Reshaping a nanobody against an Acinetobacter PAAR protein

The nanobody in this story covered a patch of a PAAR domain-containing protein from Acinetobacter where an exposed strand edge runs beside loops rich in tyrosine and leucine, with charged residues around the rim. Its three binding loops, CDR1 to CDR3, lay over this patch while its framework leaned on nearby helices. All the structures and changes in binding described here were predicted, not measured.

The target sequence: MNSFMQQSHKQMKTIIGNIMAKPNFLKDLTFQDLQNLTDDEKAQLLEAEQLYNQQKPKSIYLLAVNGSKTKNGGLVRTLSNNYQLEGVSIACVGDEVLYADGTTSKIISGAGEAYFIDGRAAALVGSRVENGDEVVDTTLYSHTIVLYDDQPKPQNFLNHD

The starting nanobody: QVQLVESGGGLVQAGGSLRLSCAASERTSSYHAMGWFRQAPGKEREFVAAIDWSGGNTDYADSVKGRFTISRDNNKNTISLQMNSLKPEDTAVYYCAASQSIGMLRYSDLYDHWGQGTQVTVSS

Backbone model:
């Protein structure tokens, strides 16, 4: 266990051989096997699946919002009608970053297919800006995107293809 | 610990309708999406439909789009799946699931909590 860094992950790393064996879950059973289980046995399998999934290595990503700062001193500016969570407007790919000299540049990467808001991908902490800048903070921590290390990356996630 | 209980399954003739419900045993602000998956004999579990609490976003598998509607009760920890124009190919165990992540609605690995399933059988 890497207690000091846990890097960007809060979960303990895998347990043994540093890889925990996946248990048999309800979804892996035949119809005949399912018919032979009691409700208590089904509940035990569901609990095991939940524990296994909760312990998997994962990354947590934060949404960029109106007023999010960028590395080079810009401020993310959302449209007044952007979707809001907890009273905070969520930024999307295509929204602008405003600089002190009055110039702007557009956010060009975000959550990709992991999270769309009205047809536009949500922007994230870590989203790139067309001028080479990057979104670096947010005020919204209560709503996150979680990706497990053993799953394929969503299409266009933090990519600027 | 949150428990998910599915109801509304059963036997129906092709062309018919069923409504599934899934109730969470308690409300929790840490869960941001709920959805339905299904598994037919000899097949892998597949995505059916999901709804994201936070954004009101919904997603549907292509095979059910236009026939199935997912909805949420605003003041309850309950989602429903209205299934119309049912086909024999819709026969499966339907599982309710919940996730702490926003977005990623169709990715089963993001769902931390699963129900025990309810059987839907569509006769020809």
């Amino acid at each position: 266990m890497n207690s000091f860094m846990q890097q960007s992950h809060k979960q303990m790393k895998t347990i043994i051989g540093n890889i925990m064996a996946k248990p048999n879950f309800l979804k892996d059973l035949t119809f005949q096997d399912l018919q032979n289980l009691t409700d208590d046995e089904k509940a035990q399998l569901l609990e095991a699946e939940q524990l296994y999934n909760q312990q998997k290595p994962k990354s947590i990503y934060l949404l960029a919002v109106n007023g999010s700062k960028t590395k080079n001193g810009g401020l993310v500016r959302t449209l007044s009608n952007n979707y809001q969570l907890e009273g905070v407007s969520i930024a999307c790919v295509g929204d602008e970053v405003l600089y002190a000299d009055g110039t702007t540049s557009k956010i060009i990467s975000g959550a990709g297919e992991a999270y769309f808001i009205d047809g536009r991908a949500a922007a994230l902490v870590g989203s790139r800006v067309e001028n080479g800048d990057e979104v670096v903070d947010t005020t919204l921590y209560s709503h996150t995107i979680v990706l497990y290390d053993d799953q394929p990356k969503p299409q266009n996630f933090l990519n600027h293809d | 610990q949150v428990q998910l209980v599915e109801s509304g399954g059963g036997l129906v003739q092709a062309g018919g309708s069923l409504r599934l419900s899934c109730a969470a045993s308690e409300r929790t602000s840490s869960y941001h999406a709920m959805g339905w998956f299904r598994q037919a004999p000899g097949k892998e579990r597949e995505f059916v439909a999901a709804i994201d609490w936070s954004g009101g976003n919904t997603d549907y598998a292509d095979s059910v789009k236009g026939r199935f509607t997912i909805s949420r009760d605003n003041n309850k920890n309950t989602i429903s799946l209205q299934m119309n124009s049912l086909k024999p190919e819709d026969t499966a165990v339907y599982y309710c699931a919940a996730s702490q992540s926003i977005g990623m609605l169709r990715y089963s690995d993001l769902y931390d909590h699963w129900g025990q399933g309810t059987q839907v059988t569509v006769s020809s």

Residues are numbered sequentially along each chain, not by an antibody scheme. Each mutant was made from the best design so far and compared with it.

The first mutant put arginine in place of both the binder's Gly56 in CDR2 and Tyr107 in CDR3, and the prediction was that this strengthened binding. Neither old residue had kept a steady contact. Arg56 now lay against the target's Tyr83, and Arg107 hydrogen-bonded to the backbone of the target's Pro152. Arginine's length may have let both positions reach the surface, though the credit could not be divided between them. Both mutations were carried forward.

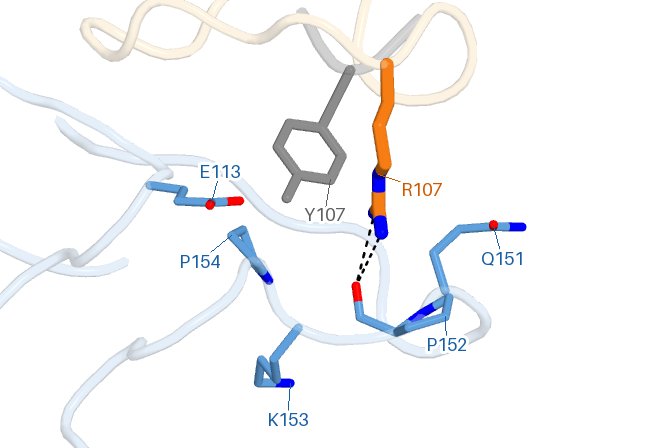
Arginine in place of binder Tyr107 near the target's Gln151, Pro152 and Lys153, with the old side chain gray, the new one orange and target residues blue. These views use one predicted model apiece and draw its polar contacts as dashes; the description keeps to bonds found in a majority of the models.

Tryptophan in place of the binder's Asp52 in CDR2 probably left it binding less tightly, according to the prediction. Aspartate had both touched the target's Tyr115 and hydrogen-bonded to it, whereas tryptophan only touched it. The binder's Ser54 and Asn57 also came away from the target's Tyr83. A large ring seemed a poor trade for a small acceptor suited to a tyrosine hydroxyl, and Asp52 stayed.

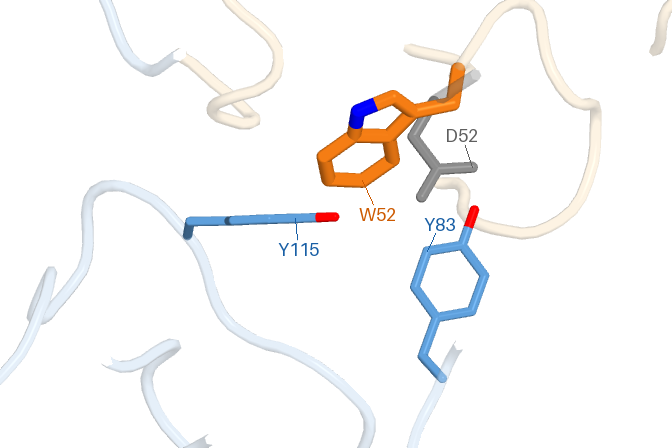
Tryptophan in place of binder Asp52, with the target's Tyr83 and Tyr115.

For lysine in place of the binder's Arg56, together with phenylalanine in place of its Tyr111 in CDR3, the predicted binding outlook was about neutral. Lysine only grazed the target's Tyr83, and phenylalanine lost the tyrosine's faint touch on the target's Asn53. New contacts elsewhere, including a hydrogen bond from the backbone of binder Asp112 to that asparagine, may have compensated. Neither mutation was kept.

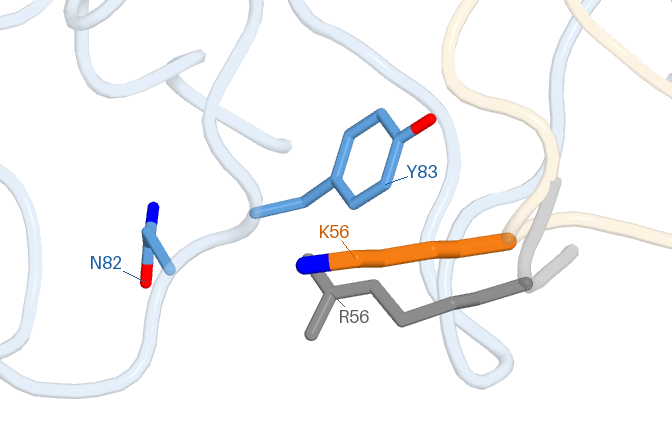
Lysine in place of binder Arg56, with the target's Asn82 and Tyr83.

Histidine in place of the binder's Ser101 in CDR3 was predicted to weaken binding severely. Serine had nestled against Ile145 and Val146 on the target's strand and hydrogen-bonded to the Val146 backbone. The mutant could not be placed reliably on the target, so its contacts were unknown, but a ring may have been too large for a spot so near the strand.

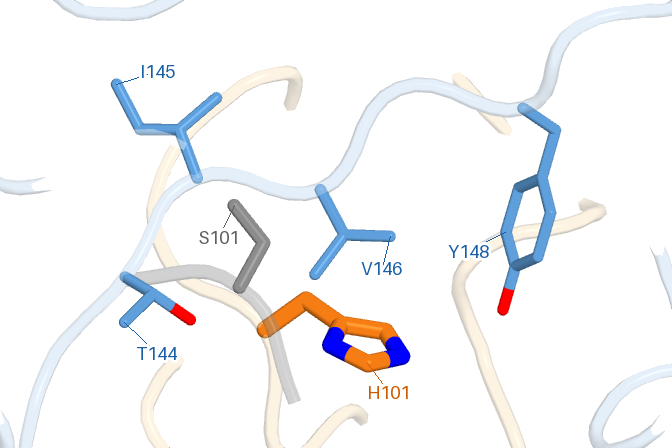
Histidine in place of binder Ser101, with the target's Thr144, Ile145, Val146 and Tyr148.

Methionine in place of the binder's Ile102 in CDR3, along with lysine in place of its Arg107, probably left it binding far less tightly in the model. Methionine retained isoleucine's contacts with the target's Leu63, Tyr115 and Thr144, including the backbone pairing with Thr144, and added His143. Lysine lost the bond to the target's Pro152 and found no steady partner. These changes did not readily explain so large a drop, and the pair was discarded without either taking sole blame.

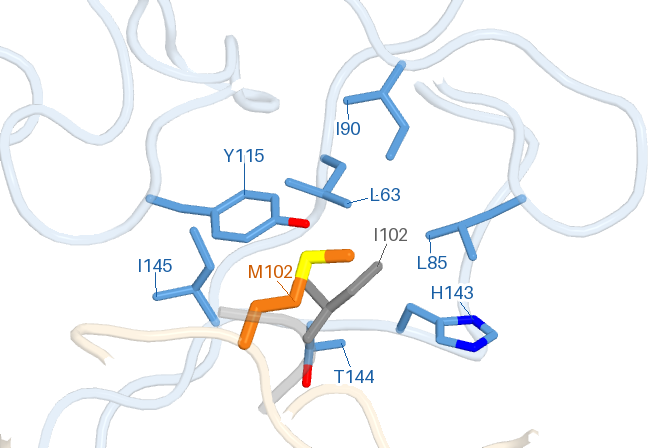
Methionine in place of binder Ile102, with target residues including Leu63, Tyr115, His143 and Thr144.

With threonine in place of the binder's Ser101, the computed binding outlook was strongly negative. Again no trustworthy arrangement of the complex emerged. Threonine keeps the hydroxyl and adds only a methyl group, so this result and the histidine one together suggested very little spare room beside the target's Ile145 and Val146. Serine remained.

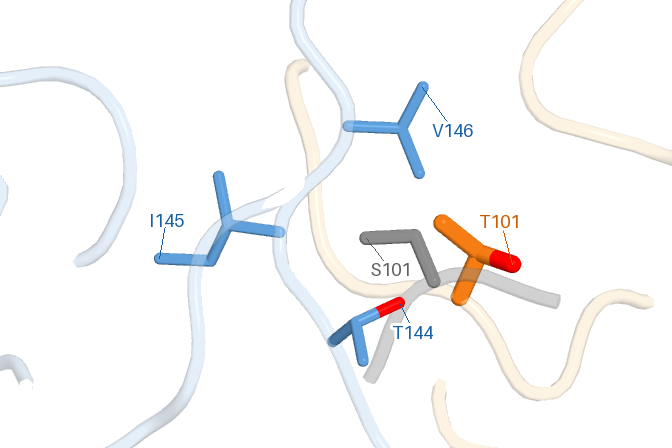
Threonine in place of binder Ser101, with the target's Thr144, Ile145 and Val146.

Lysine in place of the binder's Arg107, this time alone, was expected to weaken binding. The hydrogen bond to the target's Pro152 backbone dwindled to a passing touch. Since both residues are positive, arginine's longer reach and broad, hydrogen-bonding tip seemed to matter beyond its charge, and it was retained.

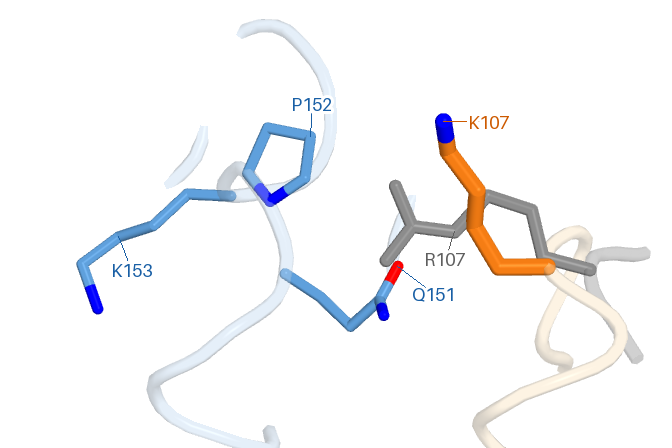
Lysine in place of binder Arg107, with the target's Gln151, Pro152 and Lys153.

Aspartate in place of the binder's Gly103 in CDR3 probably left it binding much less tightly, by the prediction. Glycine had just brushed the target's Ala114, Tyr115 and Ile145, and the mutant had no dependable position on the target. A charged side chain may have fitted badly among those largely nonpolar neighbors, or the loop may have needed glycine's flexibility. Glycine stayed.

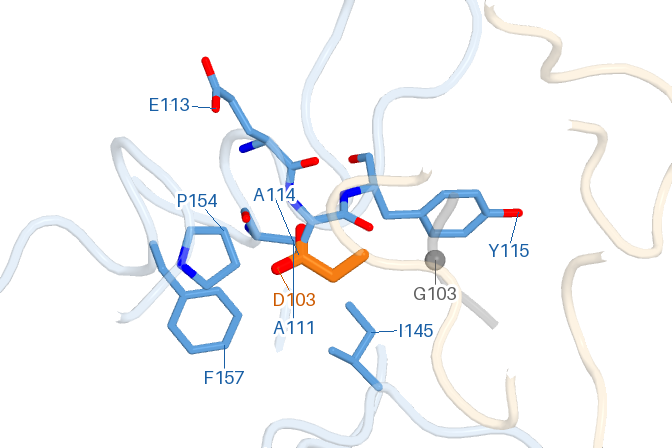
Aspartate in place of binder Gly103, laid onto the earlier design's pose, with target residues including Glu113, Ala114, Tyr115 and Ile145.

For leucine in place of the binder's Asp109 in CDR3, the predicted binding outlook was very poor. Aspartate had rested against the target's Gln151, while the leucine mutant could not be positioned with any certainty. One possibility was that this polar rim, with the target's Lys56 nearby, suited a negative charge better than a greasy side chain. The mutation was dropped.

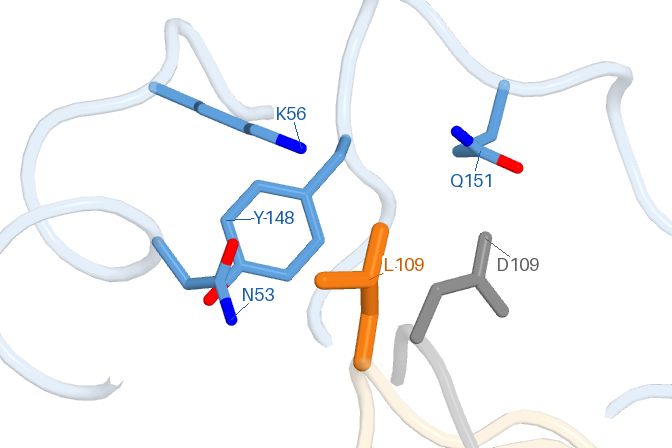
Leucine in place of binder Asp109, with the target's Asn53, Lys56, Tyr148 and Gln151.

Threonine in place of the same binder Asp109 was predicted to weaken binding greatly. It touched the target's Tyr148 as well as Gln151, but elsewhere the binder's Asp52 lost its hydrogen bond to the target's Tyr115. The local contacts did not explain the loss. Both replacements had removed the negative charge, which hinted that the charge mattered, and aspartate stayed.

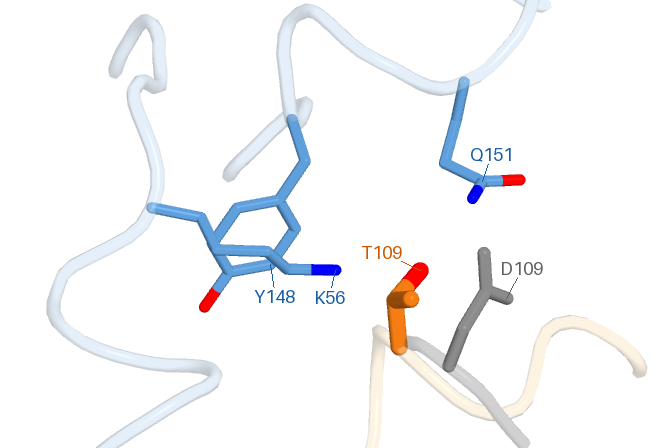
Threonine in place of binder Asp109, with the target's Lys56, Tyr148 and Gln151.

Leucine in place of the binder's Trp53 in CDR2, with glycine in place of its Met104 in CDR3, probably left it with a far looser modelled hold. Tryptophan had spread over the target's Tyr83, Gln84 and Leu85 and hydrogen-bonded to Tyr115. Leucine, smaller and lacking a side-chain donor, kept only Tyr83 and Leu85. Meanwhile the backbone bond at binder position 104 moved from the target's Ala114 to Glu113. Either mutation could have contributed, and neither was kept.

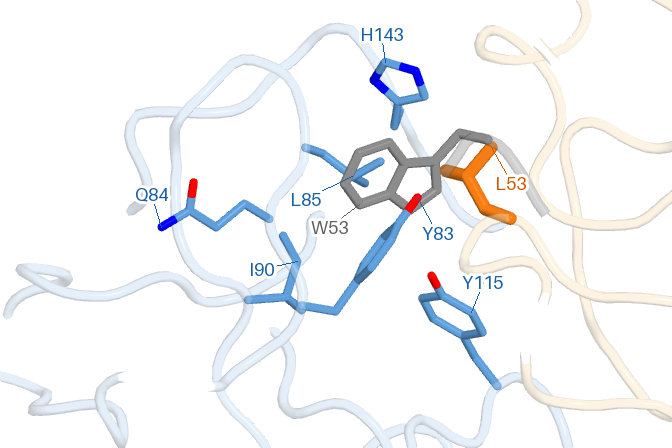
Leucine in place of binder Trp53, with target residues including Tyr83, Gln84, Leu85 and Tyr115.

With phenylalanine in place of the binder's His32 in CDR1, the computed binding outlook was positive. Histidine had touched only the target's His143, but phenylalanine also reached Leu63, Leu85, Tyr115 and Thr144, a cluster that plausibly preferred a nonpolar ring. The binder shifted on the target. Its Ser30 and Gln100 gained hydrogen bonds to the target's His143, and its Ser101 traded the bond with the Val146 backbone for one with Thr144. This became the best design so far.

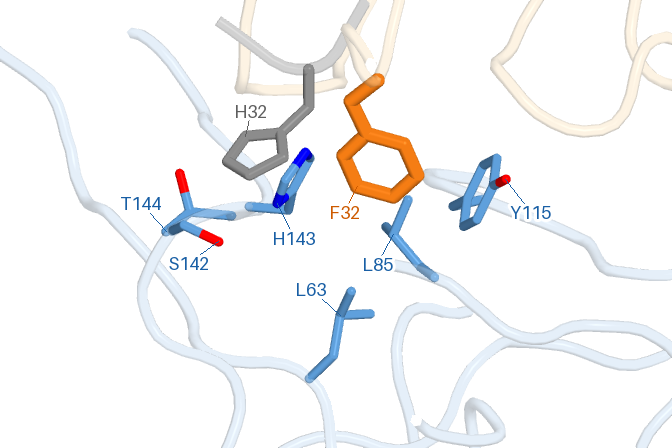
Phenylalanine in place of binder His32, with target residues including Leu63, Leu85, Tyr115, His143 and Thr144.

Glycine in place of the binder's Arg56 and tyrosine in place of its Arg107, the starting residues, were together predicted to weaken binding sharply. In the shifted complex, Arg56 had hydrogen-bonded to the target's Tyr83 and formed a salt bridge with Asp118. Arg107 had lain against the target's Tyr148 and paired with Asp150, despite the like charge of the target's Lys56 close by. Glycine made no lasting contact, and tyrosine merely leaned on the target's Gln151. Losing the salt bridges was a likely cause, and both arginines stayed.

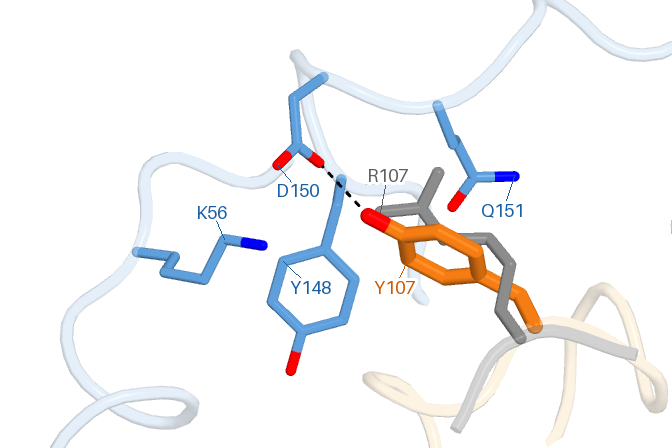
Tyrosine in place of binder Arg107, with the target's Lys56, Tyr148, Asp150 and Gln151.

Asparagine in place of the binder's Gln100 in CDR3 probably left it binding more tightly, as modelled. Glutamine had touched and hydrogen-bonded to the target's His143. Asparagine gave that up and paired backbone to backbone with the target's Thr144, so being one carbon shorter may have let the loop settle against the strand. Although the framework's Gln39 lost its hold on the target's Lys27, the mutation was carried forward.

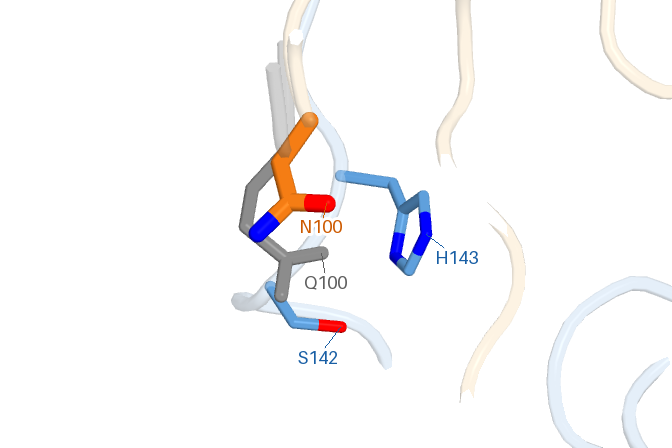
Asparagine in place of binder Gln100, with the target's Ser142 and His143.

For lysine in place of the binder's Arg107 in this newer design, the predicted binding outlook was strongly negative. Lysine kept neither the contact with the target's Tyr148 nor the salt bridge with Asp150. The binder also moved, and its Phe32 came away from the target's Leu63 and Thr144. Arginine's flat tip, able to lie on a ring while pairing with an acid, may have helped anchor the whole arrangement. It stayed.

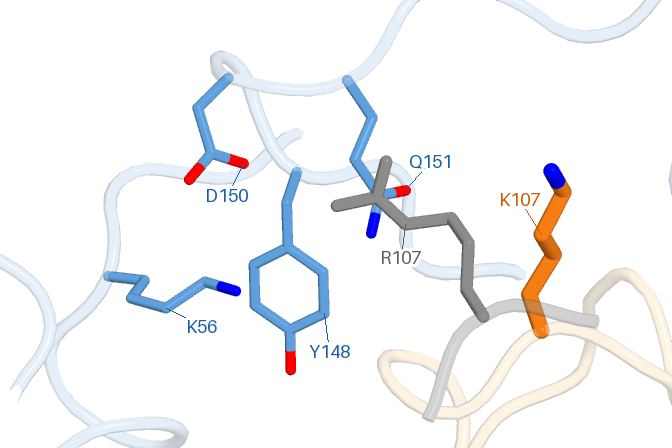
Lysine in place of binder Arg107, with the target's Lys56, Tyr148, Asp150 and Gln151.

Glycine in place of the binder's Ser30 and isoleucine in place of its Phe32, both in CDR1, were expected to weaken binding greatly. The serine's backbone had hydrogen-bonded to the target's Glu86 and His143, whereas glycine only skimmed His143. Isoleucine still met the target's Leu85 and His143 but missed Leu63, Tyr115 and Thr144. A more flexible loop and a less well filled cluster could each have hurt, and the pair was set aside.

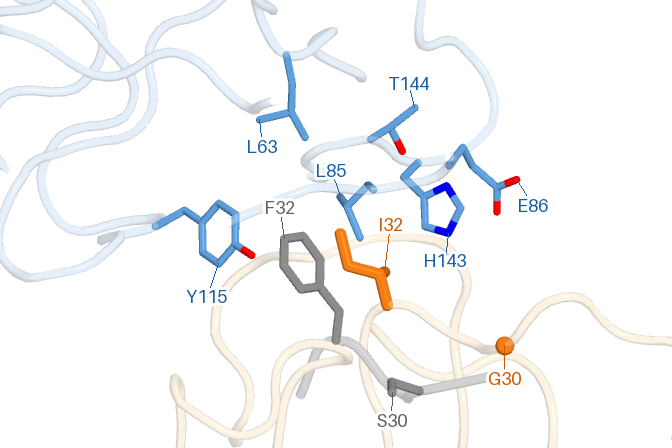
Isoleucine in place of binder Phe32 and glycine in place of Ser30, with target residues including Leu63, Leu85, Glu86, Tyr115 and His143.

The best design overall carried Phe32, Arg56, Asn100 and Arg107. It was predicted to bind far better than the starting nanobody, and its interface was modelled with confidence.

Its sequence: QVQLVESGGGLVQAGGSLRLSCAASERTSSYFAMGWFRQAPGKEREFVAAIDWSGRNTDYADSVKGRFTISRDNNKNTISLQMNSLKPEDTAVYYCAASNSIGMLRRSDLYDHWGQGTQVTVSS

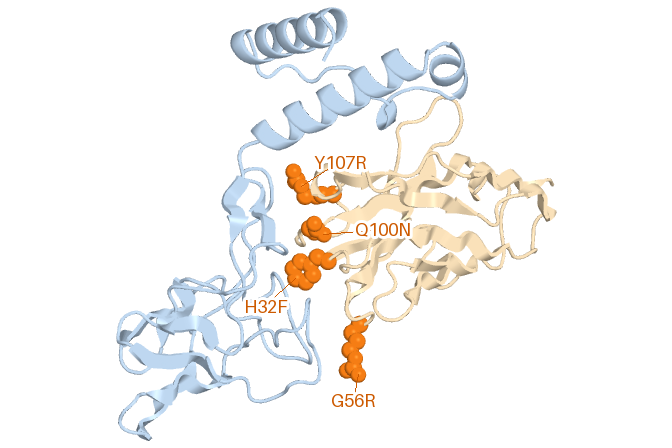
The whole final complex, with the target pale blue, the binder pale orange and the side chains that differ from the start as orange spheres.

At the center of this surface, the predictions favored an aromatic binder Phe32 against the target's Leu63, Leu85, Tyr115, His143 and Thr144. Beside it they favored a small acceptor, binder Asp52, bonded to the target's Tyr115, and the broad ring of binder Trp53 across Tyr83 to Leu85, though that tryptophan was only changed as part of a pair. Along the target's strand, they favored a close-fitting CDR3, with a short Asn100 and a hydrophobic Ile102 pairing through their backbones, and with Ser101 and Gly103 kept small.

At the rim, the predictions favored complementary charges: binder Arg56 toward the target's Asp118, binder Arg107 toward Asp150 and Tyr148, and binder Asp109, which ended up in a salt bridge with the target's Lys56. They argued against added bulk at binder positions 52 and 101, aspartate at 103, an uncharged residue at 109, and treating lysine as a stand-in for arginine at 107.